# A minibinder against a GIY-YIG domain

The target is a GIY-YIG domain-containing protein from Gammaproteobacteria. Its site is a set of strands bordered by loops and helices, and our 69-residue minibinder faces it with helices 1 and 3.

Target sequence: MTATPWFLYMVRTATGQLYTGISTDPARRLRQHQGELSGGAKALRGKGPLRLVYQQIMVNRVDASKAEYQLKQLSKAAKEQRISEQ

Starting binder: MTREERERAGVRESNRSLRIFNQALKRGEMSREEFRRRVALLAERMRRLGLPKLARQVRIAGAKLEARN

Backbone model:
């Protein structure tokens, strides 16, 4: 059995706001957030078009959750810097 | 090396390599064809190391990076 990597990701809304999340499949998760599939975050409803602007492979869910918490603590400017460095 | 250690090393290598490839693509130092080839080679390397789901995620991440450029 091989490990299932988790992703840390950020989505940018139409107005430029950033949403941070974790997922095993950010592309599918984005489709959910866009309303193309069920289950998207209520906070992102009606905020489209949405863009996936950051993606990092994580070893497992625990590491992804820790990284998500840390990323959410950053200012918008610091998050934008991380995005630009990709 | 334990399974967990191998996974962590593979993830670190993959994230670093993808960043390098993406930066080269953005600066015009690598063609889109070469970028795709480099991503495919990285994914195959992860598969050969016994990390096929990481290999798939490398391909997904690479495709998304290319689409953003």

Every structure and binding outcome here is a computed estimate, and none has been measured. Each trial mutates the reference, meaning the best binder so far, and is compared with it.

## Helices 1 and 3 against the strands

Trial 1. Is binding lost with V11->L/L51->Q?

Prediction: Yes, it declines sharply. V11, on helix 1, rests against target I57, M58 and V59, while loop residue L51 has no steady contact. The variant cannot be placed reliably. Leucine may crowd the valine's space, but either mutation could be responsible.

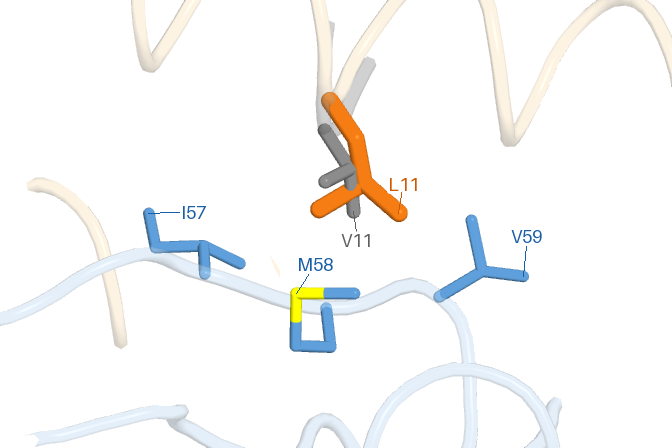
V11->L, with the old side chain gray, the new one orange, and target I57, M58 and V59 blue. Here and below, any dashes link polar atoms that lie close in one sampled model; the description keeps to bonds found in a majority of the models.

Trial 2. Can you tell me whether A61->M/R68->Q damages the interface?

Prediction: No, it likely benefits binding, and this becomes the reference. On helix 3, A61 only grazes target F7 and Q55, whereas methionine lies against both, plus target Q56 and I57. R68 gives up hydrogen bonds to the target's V53 backbone and Q86, so the added packing may outweigh that loss.

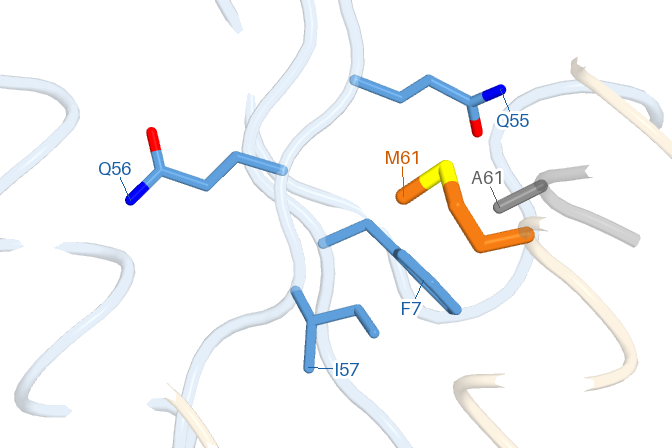
A61->M beside target F7, Q55, Q56 and I57.

Trial 3. Would the Q57->A variant outcompete the reference?

Prediction: Yes, plausibly it would, and it takes over. This helix 3 position loses a hydrogen bond to the target's W6 backbone but still meets target P5, F7 and I57. Those nonpolar neighbors may prefer a nonpolar partner.

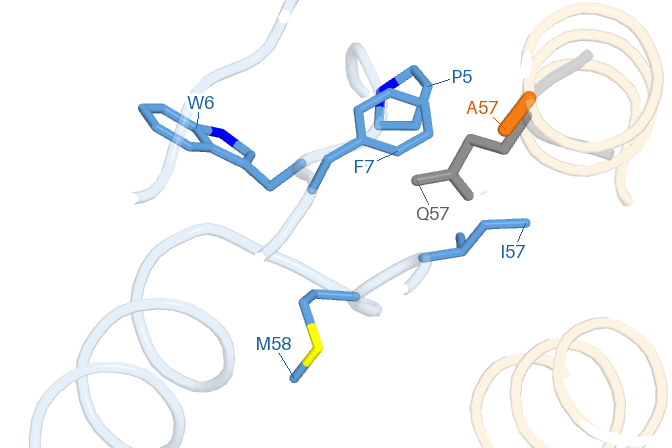
Q57->A beside target P5, W6, F7 and I57.

## The target's N-terminus and the V59 and D63 patch

Trial 4. Is the effect of V11->I/K53->E on affinity enhancing, neutral or detrimental?

Prediction: Strongly detrimental. Isoleucine keeps valine's contacts with target I57 and V59. K53, on helix 3, lies along target M1, T2 and A3 and hydrogen-bonds to that stretch's backbone, while glutamate retains only target A3. Lost contacts or added bulk could be at fault.

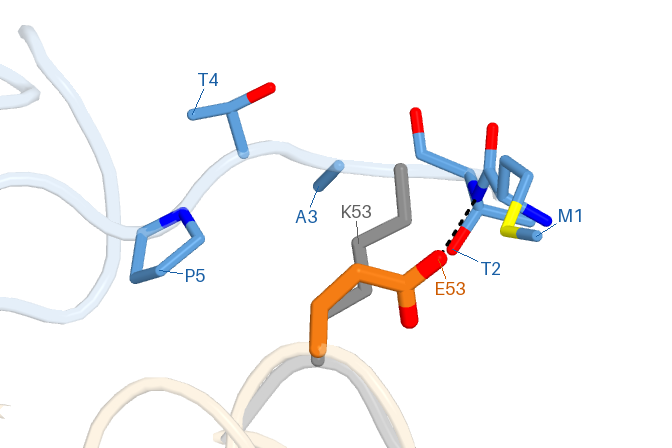
K53->E beside target M1 through P5.

Trial 5. Does R8->M/L51->F bind less or more avidly than the reference?

Prediction: Far less avidly. R8, on helix 1, leans on target V59 and forms a salt bridge with target D63, which methionine cannot make. L51 merely brushes target M1. No dependable bound structure emerges, so the lost charge is only a suspect.

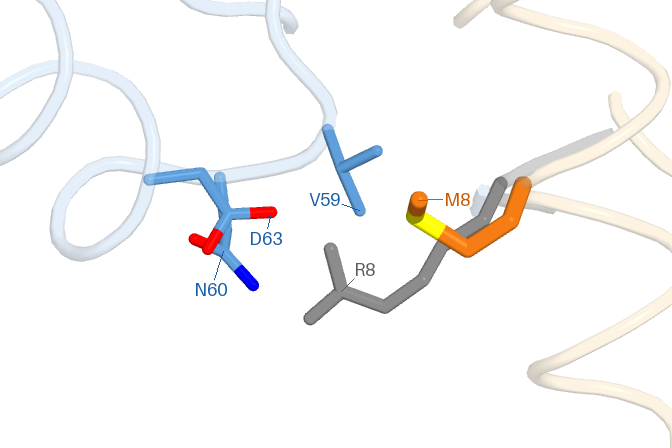
R8->M laid onto the earlier pose, near target V59, N60 and D63.

Trial 6. Is binding lost with R8->P/K26->G?

Prediction: Yes, it falls steeply. K26 hardly reaches target Q86, but R8 carries the salt bridge. Proline and glycine both tend to destabilize helices, which may help explain why no convincing complex appears.

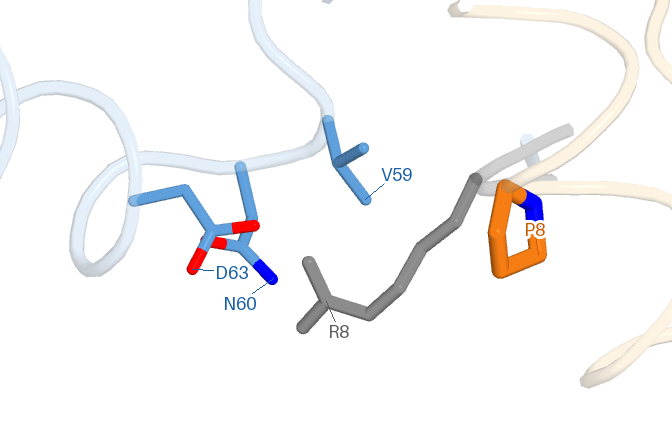
R8->P laid onto the earlier pose, near target V59, N60 and D63.

Trial 7. Would you say R8->A/Q68->F damages the interface?

Prediction: Yes, binding likely suffers. Alanine loses the salt bridge and scarcely reaches target V59. Phenylalanine trades Q68's hydrogen bond to the target's L52 backbone for a glancing touch on target R51. Either polar loss could matter.

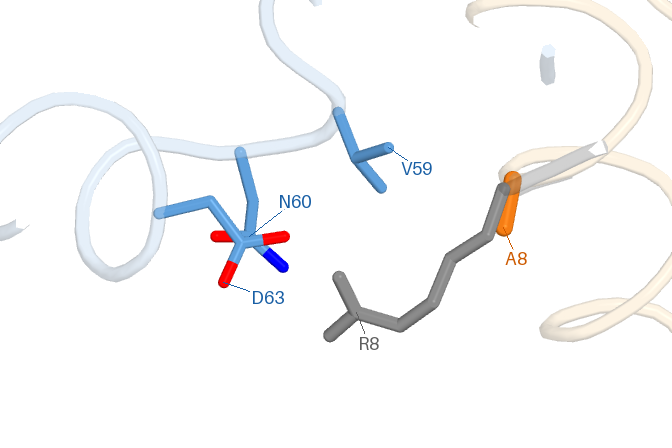
R8->A near target V59, N60 and D63.

## Along the target's I57 strand

Trial 8. Would the A57->I variant outcompete the reference?

Prediction: Plausibly not; they look evenly matched, and alanine stays. Both side chains meet target P5, F7 and I57, so the position appears to accept extra nonpolar bulk without profiting from it.

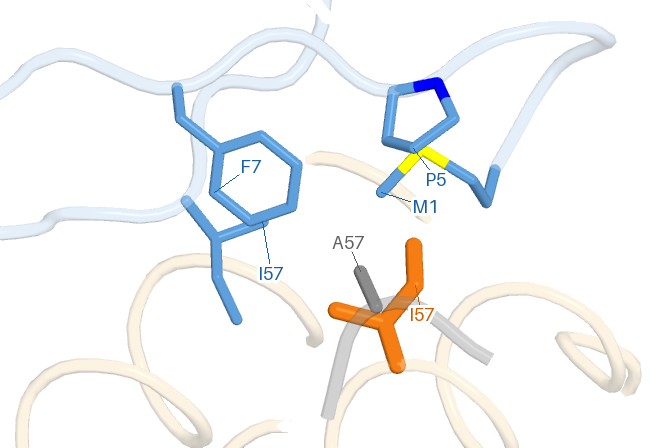
Binder A57->I beside target M1, P5, F7 and I57.

Trial 9. How would you classify N15->F: enhancing, neutral or detrimental?

Prediction: Severely detrimental. N15, on helix 1, sits against target I57 and hydrogen-bonds to its backbone. A phenyl ring cannot make that bond and needs more room, which probably explains why the variant finds no settled position.

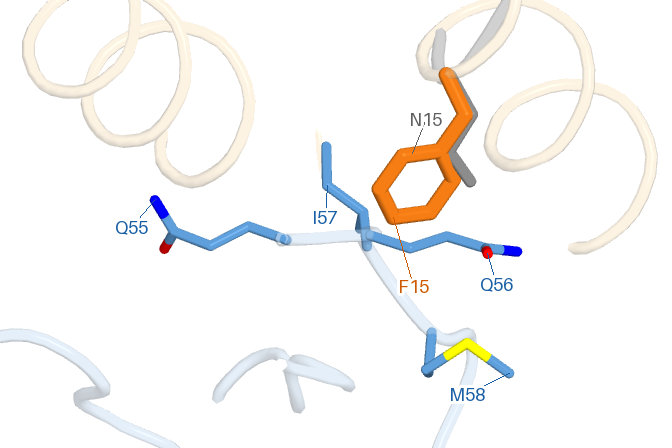
N15->F laid onto the earlier pose, beside target Q55 through M58.

Trial 10. May I ask whether R8->L/Q68->T binds less or more avidly than the reference?

Prediction: Much less avidly. The binder docks differently, with L8 against target L52 and Q55, and T68 making no steady contact. Losing both the salt bridge and Q68's hydrogen bond may release the original arrangement.

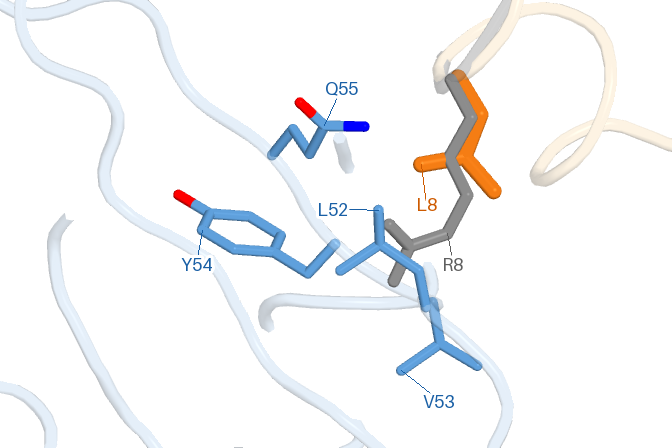
R8->L with the old binder laid onto the new pose, near target L52 through Q55.

Trial 11. Is binding lost with N15->Y?

Prediction: Yes, it declines greatly. The complex is again uncertain. Tyrosine can hydrogen-bond, but its hydroxyl probably sits too far out to replace asparagine at the target's I57 backbone.

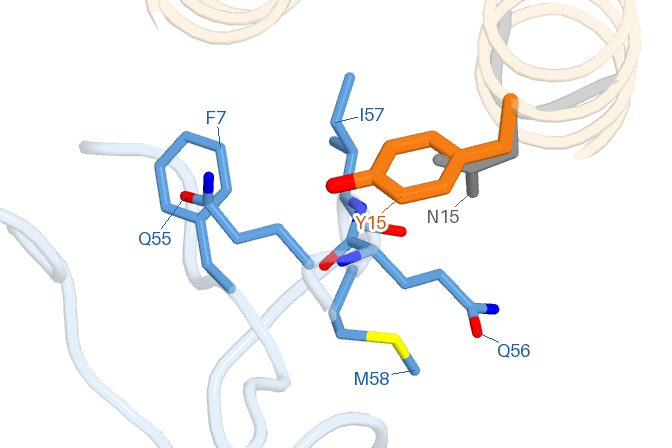
N15->Y laid onto the earlier pose, beside target F7 and Q55 through M58.

## Helix 1 along the target's loop and strand

Trial 12. Can you tell me whether E7->Y/K53->E damages the interface?

Prediction: No, it likely benefits binding, and both mutations join the reference. E7 contacts target M1, whereas tyrosine spreads over target A3, P5 and V59 and hydrogen-bonds to that valine's backbone. Position 53 loses its bond to target T2 and now touches target M1 and P5. Since K53->E also appears in trial 4, we may suspect that Y7 helps here and I11 hurts there, though neither is tested alone.

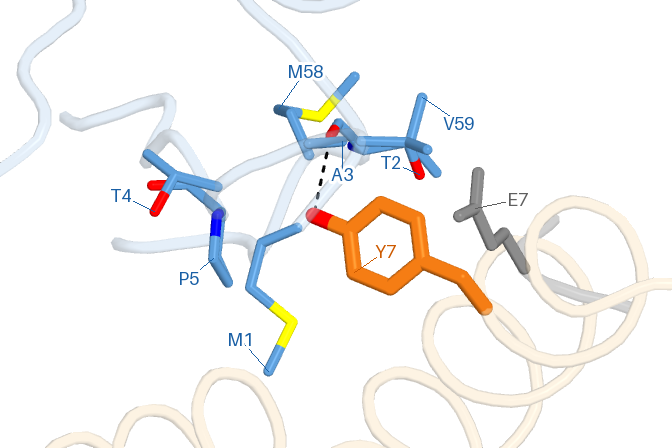
E7->Y beside target M1, A3, P5 and V59.

Trial 13. Would N15->F, made on this new reference, outcompete it?

Prediction: No, plausibly it would lose badly. The bond to the target's I57 backbone is removed and no trustworthy placement remains. The new mutations apparently cannot compensate.

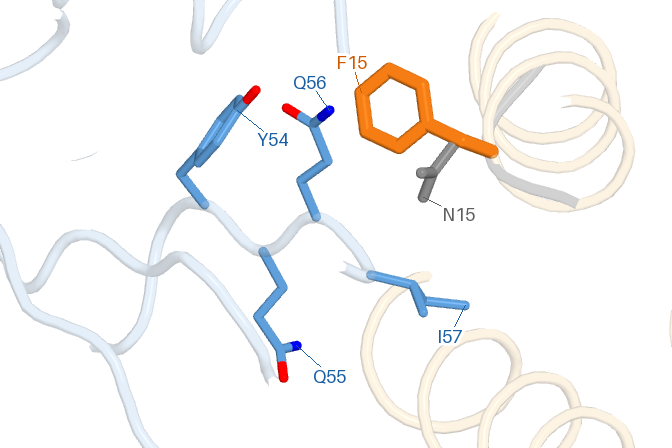
N15->F laid onto the earlier pose, beside target Y54 through I57.

Trial 14. Is R8->Y/K26->Y enhancing, neutral or detrimental?

Prediction: Highly detrimental. Y8 still rests on target V59 but has no salt bridge, and Y26 loses lysine's hydrogen bond to the target's S84 backbone. Packing seems a poor substitute for these polar links.

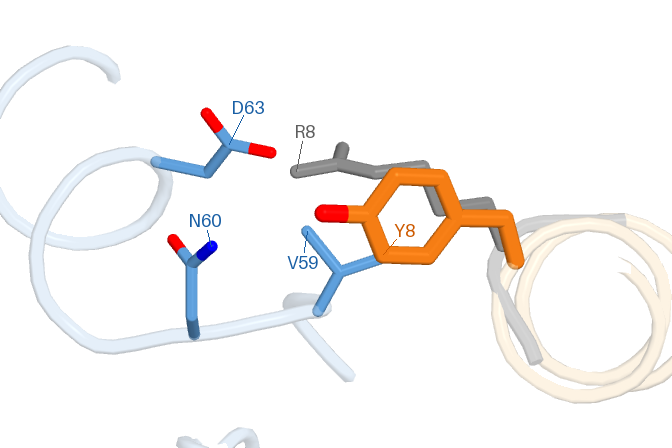
R8->Y near target V59, N60 and D63.

Trial 15. Would you expect R8->F/L18->I to bind less or more avidly?

Prediction: Far less avidly. Phenylalanine also keeps target V59 and loses target D63. L18, on helix 1, gives up only a faint contact with target I57, so suspicion again falls on the missing charge.

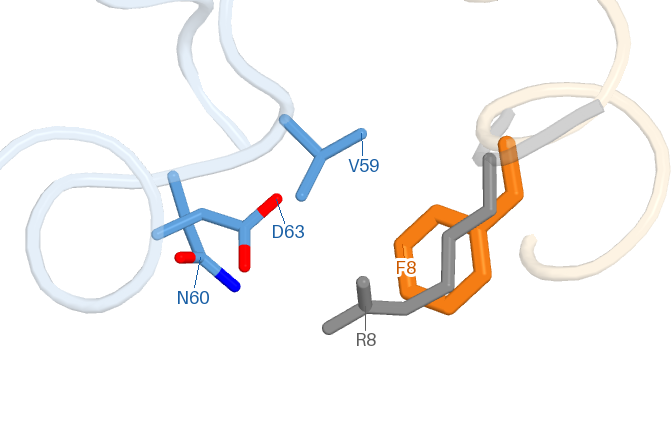
R8->F near target V59, N60 and D63.

## Helix 3 and its neighbors around target P5 and F7

Trial 16. Is binding lost with I60->M/K64->S?

Prediction: No, it's gained, and this becomes the reference. I60 has no lasting contact, but methionine reaches target F7 and D25. K64 only skims target A27 and Q55, while serine hydrogen-bonds to that glutamine. Flexible reach at one position and a short polar group at the other may both contribute.

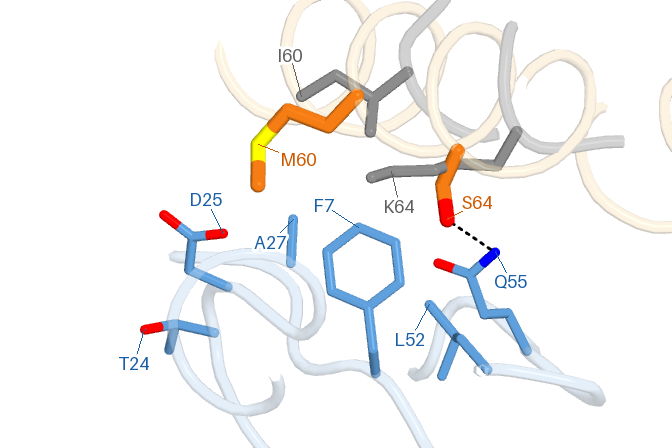
I60->M/K64->S beside target F7, D25, A27 and Q55.

Trial 17. Would you say Y7->H/L54->R damages the interface?

Prediction: Yes, binding likely suffers. Histidine still touches target V59 but loses the backbone hydrogen bond and target P5. On helix 3, arginine exchanges leucine's packing against target I57 for a bond to the target's M58 backbone, apparently too little to repay the losses.

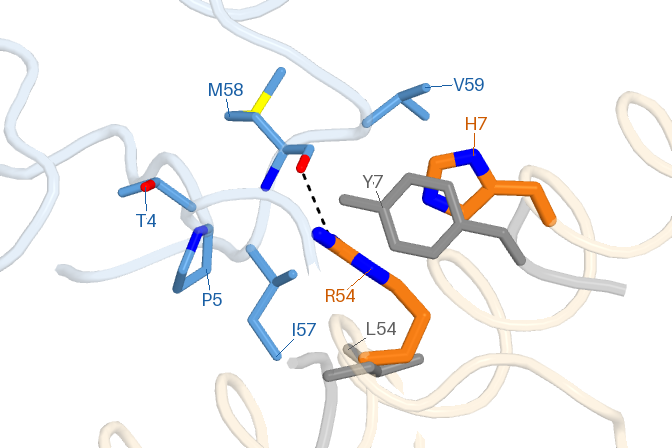
Y7->H/L54->R beside target P5, I57, M58 and V59.

## The whole interface

The best design comes from trial 16. It carries E7->Y/K53->E/Q57->A/I60->M/A61->M/K64->S/R68->Q and is predicted to bind far better than the start, with a confidently modelled interface.

Final binder: MTREERYRAGVRESNRSLRIFNQALKRGEMSREEFRRRVALLAERMRRLGLPELARAVRMMGASLEAQN

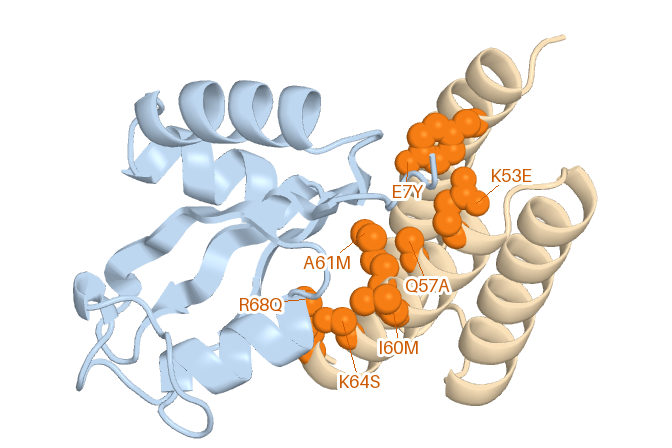
The final complex, with the target pale blue, the binder pale orange and side chains that differ from the start as orange spheres.

So what does this target want? On helix 1, the predictions favor tyrosine at 7 against target P5 and V59, arginine at 8 paired with target D63, compact valine at 11, and asparagine at 15 bonded to the target's I57 backbone.

On helix 3, they favor nonpolar cover for target P5, F7 and I57: leucine at 54, alanine or isoleucine at 57, and methionines at 60 and 61. Beyond these, polar S64 and Q68 hydrogen-bond to the target's Q55 and L52 backbone, respectively. Most of these preferences come from paired mutations, so individual credit is uncertain.

The predictions argue most directly against aromatic rings at binder position 15. They also discourage enlarging V11 or replacing R8: those changes are only tried alongside another mutation, but every variant carrying one is expected to bind worse.